Biochemist: Which surface of the target does the binder cover? The target is a PPOX class F420-dependent oxidoreductase from Gammaproteobacteria, possibly just one domain, and the binder is a nanobody.

Target sequence: MTDPMAQSDLDSDPAHPPEFASAECINLVTRRRNGAEVATPVWFVPWNDKVCLRTATRFGKVKRLRNDPLVRYAACDWDGKVSGPWLEGRAELILATDARATAIDRLLDARYGERRAEMNRLMQAEGMEPIFIAITADAP

Starting nanobody: QVQLQESGGGLVQPGGSLRLSCAASGSISSFLNMGWYRQPPGKQREWVATIFNDGLTIYADSVKGRFAISRDNAKNTVYLQMNDLKPEDTAVYYCNAREVVKGSWGQGTQVTVSS

A model of the two together, with the target as the first chain:
């Protein structure tokens, strides 16, 4: 018989396959209003049982998510080459002023280090307003 | 792998207070953040509060102003002070220590707010 507490430990990240732990990116698929899919590799961190990321308000994926929050995503390398199964989920937009944005931002800084610091400087130089995304996986 | 053990749960009347503790088997100063989550009966686990390694704290809206997260690095322990407890605070409370990709979870401690 398994210990009930051991079962809760086994569920600590039940929604995401192990490829997400080692992948540099997710390939995030959002949909245009005509149904066309747009795939973009993005940096991410797991947090709050979700896959979380930062982008900028002016990017097309943000406009698409305001219209349709349903997404597909998969672990991938920097070039977008998928390394595991595709998941379906629902994306929530999180404003930079939200307390959750602070948690996501600090985790991304820790994961990607100086490469992210350089991207932050580029975003600032371009006047880009950041926005965050948290993806909840659909039940299997 | 750091092991986490929560304590301090129990039965309390509405308006009461409890202090939860989360003792770690190793140093907590190297984690990016530690936090508290709770699972109400029949619901999914939800975020409650986070404390970062530099001392910044953030809270879910439902507990802001009533709960306070703190830590003691010398004792490798994180605390959740819960004041003005309400029946909707009834849940199993879990401690979490977060590396970048992977989180370590405690086994949980039951908090029941009932008259």
């Amino acid at each position: 018989m398994t210990d009930p507490m051991a079962q809760s430990d086994l569920d600590s990240d039940p929604a995401h396959p192990p490829e997400f732990a080692s992948a540099e990116c997710i390939n995030l698929v959002t949909r245009r209003r005509n149904g066309a899919e747009v795939a973009t590799p993005v940096w991410f961190v797991p947090w709050n049982d979700k896959v979380c990321l930062r982008t900028a308000t002016r990017f097309g994926k943000v406009k698409r998510l305001r219209n349709d929050p349903l997404v597909r995503y998969a672990a991938c390398d920097w070039d977008g080459k998928v390394s595991g199964p595709w998941l379906e989920g629902r994306a929530e937009l999180i404003l930079a002023t939200d307390a959750r944005a602070t948690a996501i931002d600090r985790l991304l800084d820790a994961r990607y280090g100086e490469r992210r610091a350089e991207m932050n400087r580029l975003m600032q130089a371009e006047g880009m307003e950041p926005i965050f995304i948290a993806i909840t996986a659909d039940a299997p | 792998q750091v092991q986490l053990q929560e304590s301090g749960g129990g039965l309390v009347q509405p308006g009461g207070s409890l202090r939860l503790s989360c003792a770690a088997s190793g140093s907590i100063s190297s984690f990016l953040n530690m936090g508290w989550y709770r699972q109400p009966p029949g619901k999914q686990r939800e975020w409650v509060a986070t404390i970062f390694n530099d001392g910044l704290t953030i809270y879910a809206d439902s507990v802001k102003g009533r709960f306070a997260i703190s830590r003691d690095n010398a004792k490798n322990t994180v605390y959740l002070q819960m004041n003005d407890l309400k029946p909707e605070d009834t849940a199993v409370y879990y401690c979490n220590a977060r590396e970048v990709v992977k989180g370590s979870w405690g086994q949980g401690t039951q908090v029941t707010v009932s008259s």

Structural biologist: Mostly a helical stretch from Ala99 to Arg111, along with Ala21 and a strand and loop from Pro46 to Asn48. Numbering runs sequentially along each chain, without an antibody scheme. All structures and binding effects here are computed, and only experiments could confirm them.

Biochemist: In the first trial, R98W changes a CDR3 arginine that rests against the target's Leu107. In which direction does it push predicted binding?

Structural biologist: Downward. The variant has no reliable pose, so contacts cannot explain the drop. The starting design remains the running best.

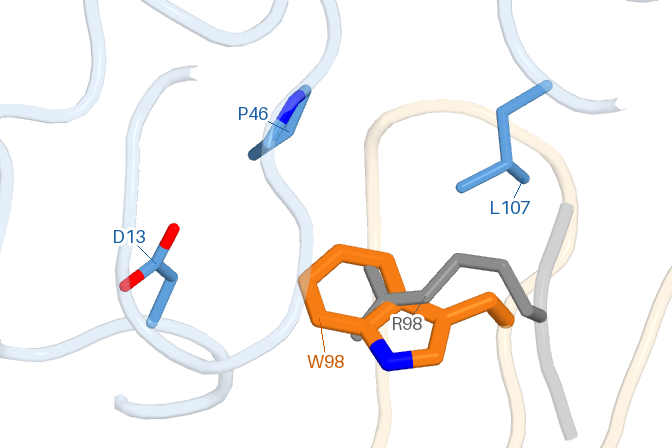
R98W near the target's Asp13, Pro46 and Leu107, with the old side chain gray, the new one orange and target residues blue. Only one of the repeated predictions is pictured each time, with dashes for its possible hydrogen bonds; the discussion ignores those that don't recur across predictions.

Biochemist: N33F/R98Q pairs another replacement there with one at CDR1's Asn33, which grazes Leu107. Could it give a tighter hold?

Structural biologist: No, a looser hold is predicted. The pose is again uncertain, and neither replacement can be blamed alone.

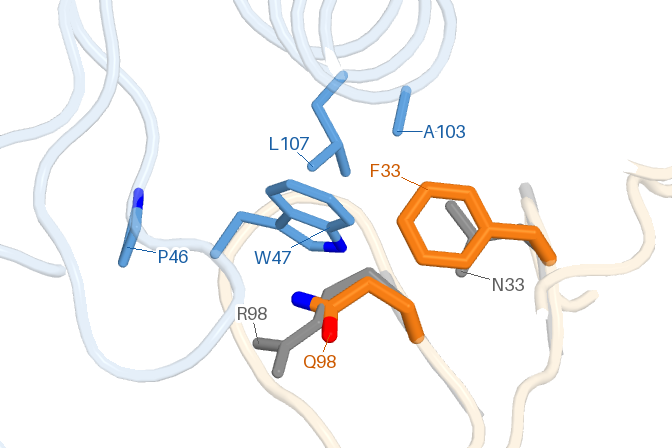
N33F/R98Q with the target's Pro46, Trp47, Ala103 and Leu107.

Biochemist: Leu56, in CDR2, lies against the target's Arg106. Does the L56V variant outperform the running best?

Structural biologist: No, they are expected to perform alike. Valine still meets Arg106, and in a shifted pose the binder's Ile58 reaches Thr102. A shorter side chain seems tolerated, but we keep leucine.

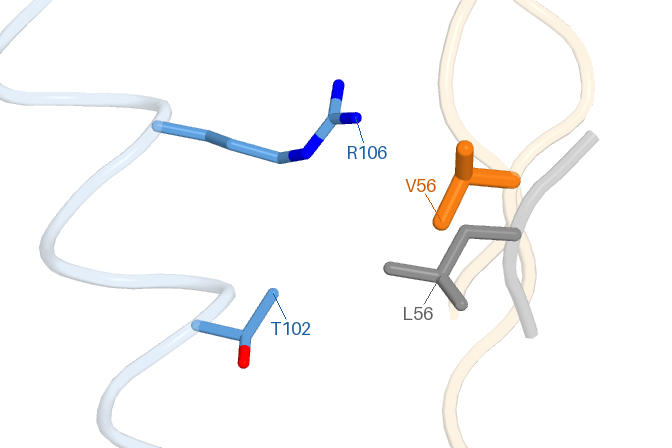
L56V beside the target's Thr102 and Arg106.

Biochemist: And L56Q, putting an amide in place of that leucine beside Arg106? Which way does binding move?

Structural biologist: Downward, by prediction. No dependable pose emerges, leaving the cause open.

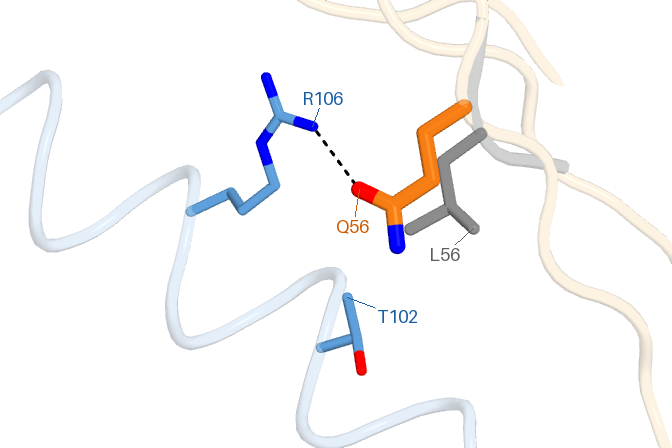
L56Q beside the target's Thr102 and Arg106.

Biochemist: R98D/E99I replaces the arginine on Leu107 and a neighboring glutamate that only brushes it. Could that tighten the hold?

Structural biologist: No, the modelled hold is looser. With charges changed at both positions and no trustworthy pose, I cannot separate their effects.

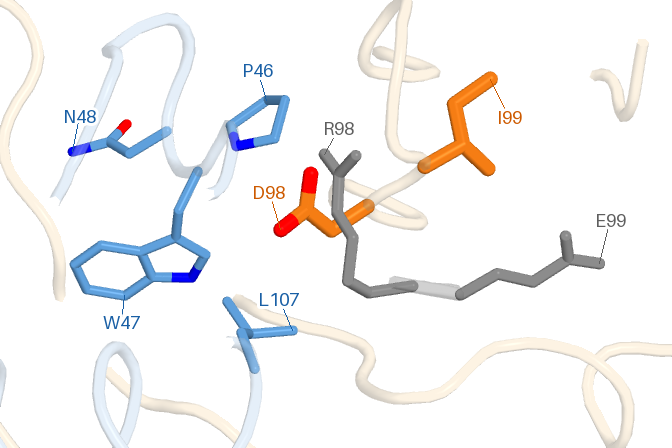
R98D/E99I with the target's Pro46, Trp47, Asn48 and Leu107.

Biochemist: Leu32, in CDR1, sits against the target's Leu107 and Ala110, and Arg98 against Leu107. Does L32I/R98Q outperform the running best?

Structural biologist: Yes, by a wide predicted margin, and it becomes the running best. The pose shifts. Ile32 keeps leucine's partners, while Gln98 stays on Leu107 and hydrogen-bonds to the backbone of the target's Pro46. That bond plausibly helps, but R98Q also appeared in a losing pair, so the credit belongs to the combination.

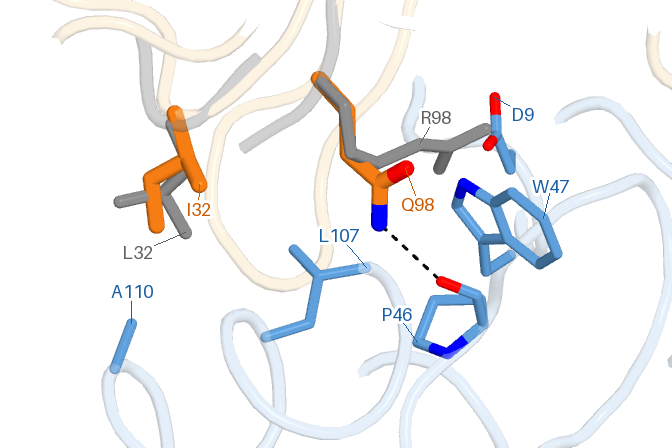
L32I/R98Q with the target's Pro46, Trp47, Leu107 and Ala110.

Biochemist: On this new background, L56K puts a positive charge where leucine meets Arg106. Where does that push binding?

Structural biologist: Nowhere; the prediction stays about level. Lysine contacts Thr102 and Arg106, perhaps using its hydrocarbon stem much as leucine or valine would. Leu56 stays.

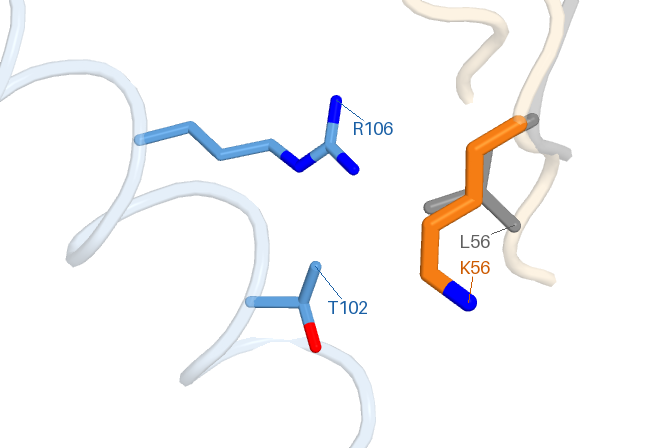
L56K beside the target's Thr102 and Arg106.

Biochemist: CDR2's Phe52 covers the target's Thr102, Ala103 and Arg106. Could F52V give a tighter hold?

Structural biologist: No, a far looser one is predicted. The nanobody adopts a different pose, with valine only skimming Leu107. The broad ring probably seats it against the helix in a way valine cannot.

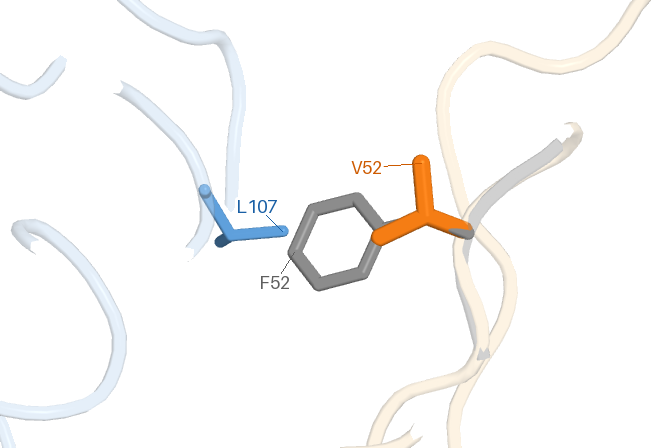
F52V near the target's Leu107, with the old binder laid onto the new pose.

Biochemist: Asn96, in CDR3, has no consistent target contact. Does N96F outperform the running best?

Structural biologist: No, it is expected to underperform. Phenylalanine finds no steady partner either, and the binder's Trp47 loses the target's Ala99. Any effect of the added bulk is presumably indirect.

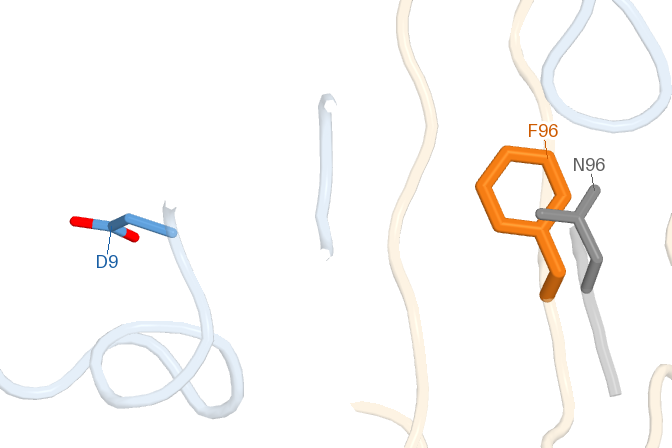
N96F with the target's Asp9.

Biochemist: Asn33 now grazes the target's Trp47 and Leu107, while CDR3's Val100 lies against Ala110 and Arg111. In which direction does N33V/V100I push binding?

Structural biologist: Neither; computed binding is about the same. Val33 settles against Leu107 and Ile100 keeps valine's partners, but the binder's Gln98 loses Leu107. Gain and loss may cancel, and neither replacement is kept.

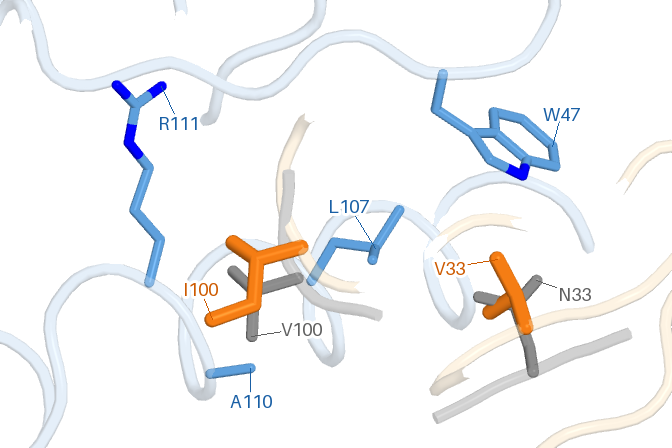
N33V/V100I with the target's Trp47, Leu107, Ala110 and Arg111.

Biochemist: F52L/Q98F changes the ring on Thr102, Ala103 and Arg106, plus the glutamine on Pro46 and Leu107. Could it tighten the hold?

Structural biologist: No, the predicted hold is much looser. Leu52 retains Ala103 and Arg106 but misses Thr102. Phe98, whose side chain cannot make the hydrogen bond, merely brushes Asp13. As the pose shifts, the binder's Trp47 trades Ala99 and Arg100 for Asn48. New contacts, including a hydrogen bond from its Gln1 to Asp11, evidently do not compensate. Either replacement could be responsible.

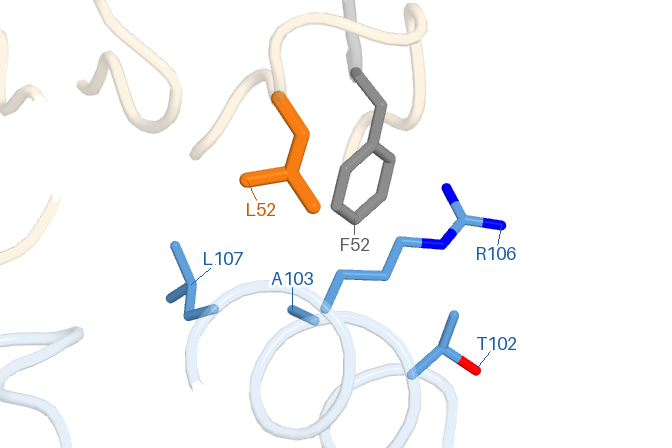
The F52L replacement with the target's Thr102, Ala103, Arg106 and Leu107.

Biochemist: Does N33E, at the asparagine lightly touching the target's Trp47 and Leu107, outperform the running best?

Structural biologist: No, it underperforms in the prediction, although glutamate hydrogen-bonds to that tryptophan and contacts Ala103 and Leu107. The pose shifts, the binder's Trp105 gains a hydrogen bond to Asp49, and its Leu56 leaves Arg106. Burying a charge among nonpolar side chains may cost more than those bonds return.

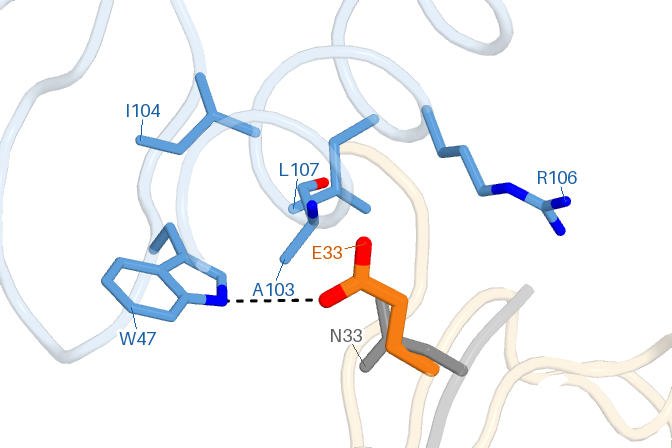
N33E among the target's Trp47, Ala103, Ile104, Arg106 and Leu107.

Biochemist: CDR2's Asp54 forms a salt bridge with the target's Arg106. Which way does D54G push binding?

Structural biologist: Steeply downward, by prediction, with no reliable pose. Losing the charge pairing is the likely cause, though glycine could also loosen the loop.

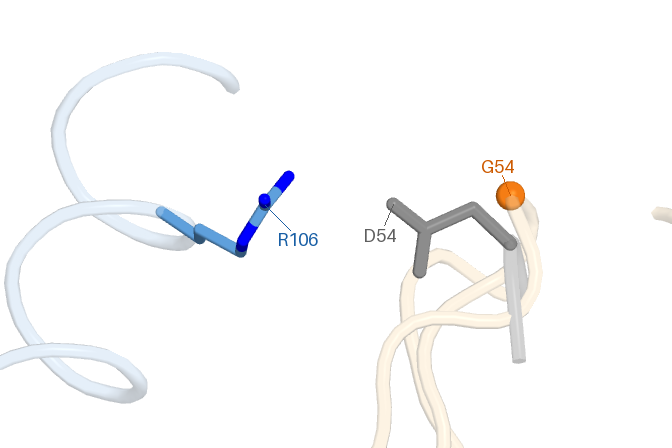
D54G beside the target's Arg106.

Biochemist: N33M puts methionine where asparagine skims the target's Trp47 and Leu107. Could that give a tighter hold?

Structural biologist: Yes, a tighter hold is predicted, and this becomes the running best. Methionine nestles against the target's Trp47, Ala103 and Leu107. It seems to offer reach that valine lacks, without glutamate's charge or phenylalanine's rigid bulk. The binder's Leu56 leaves Arg106 here too, so that contact looks dispensable.

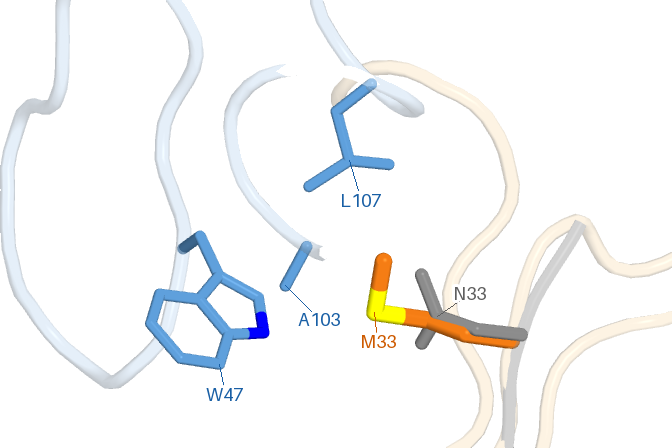
N33M among the target's Trp47, Ala103 and Leu107.

Biochemist: Ile32 rests on the target's Leu107 and Ala110, and CDR2's Ile58 on Ala99. Does I32M/I58V outperform the running best?

Structural biologist: No, it is predicted to fall far short. Met32 keeps Ala110 but exchanges Leu107 for Arg106, Val58 meets Thr102 instead of Ala99, and Leu56 regains Arg106. The isoleucines may fit the helix more closely, though their contributions cannot be separated.

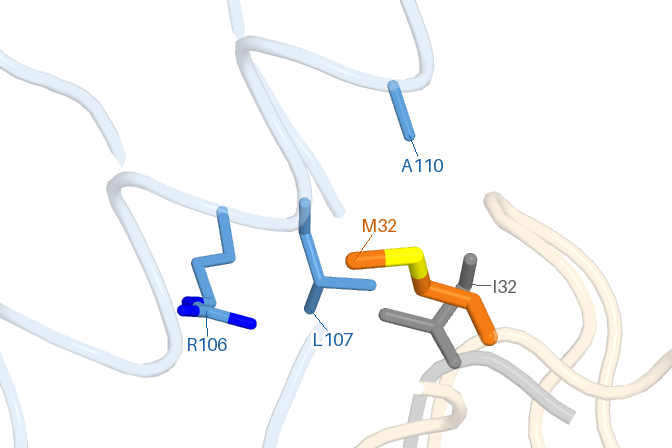
The I32M replacement with the target's Arg106, Leu107 and Ala110.

Biochemist: Which design is best overall?

Structural biologist: The one carrying L32I/N33M/R98Q. It has a confidently modelled interface and is predicted to bind far better than the start.

Final nanobody: QVQLQESGGGLVQPGGSLRLSCAASGSISSFIMMGWYRQPPGKQREWVATIFNDGLTIYADSVKGRFAISRDNAKNTVYLQMNDLKPEDTAVYYCNAQEVVKGSWGQGTQVTVSS

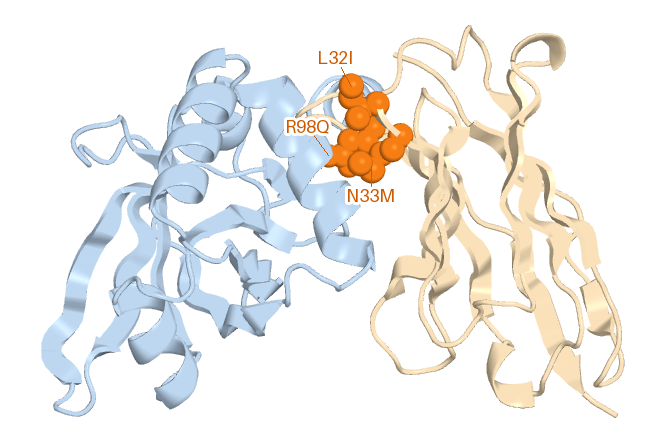
The whole final complex, target pale blue and binder pale orange, with side chains that differ from the start as orange spheres.

Biochemist: What does this target want from a binder?

Structural biologist: The predictions favor nonpolar coverage of the helix, supported by well-placed polar partners. Around the target's Leu107, that means Ile32 and a long, flexible, uncharged Met33, with Gln98 bonding to the Pro46 backbone. In CDR2, they favor aromatic Phe52 across Thr102, Ala103 and Arg106, acidic Asp54 paired with Arg106, and Ile58 on Ala99.

In the final model, the binder's Val100 and Val101 cover Ala21, Pro46, Ala110 and Arg111. Its framework contributes too, though no trial changes these residues: Tyr37 hydrogen-bonds to the target's Trp47, Arg45 pairs with Asp49, and the binder's Trp47 lies against the target's Trp47, Ala99 and Arg100.

Binder position 56 accepts valine or lysine, but glutamine fares worse. The predictions also argue against shrinking Phe52, removing Asp54's side chain, placing glutamate at 33, or putting aromatic bulk at 96 or 98.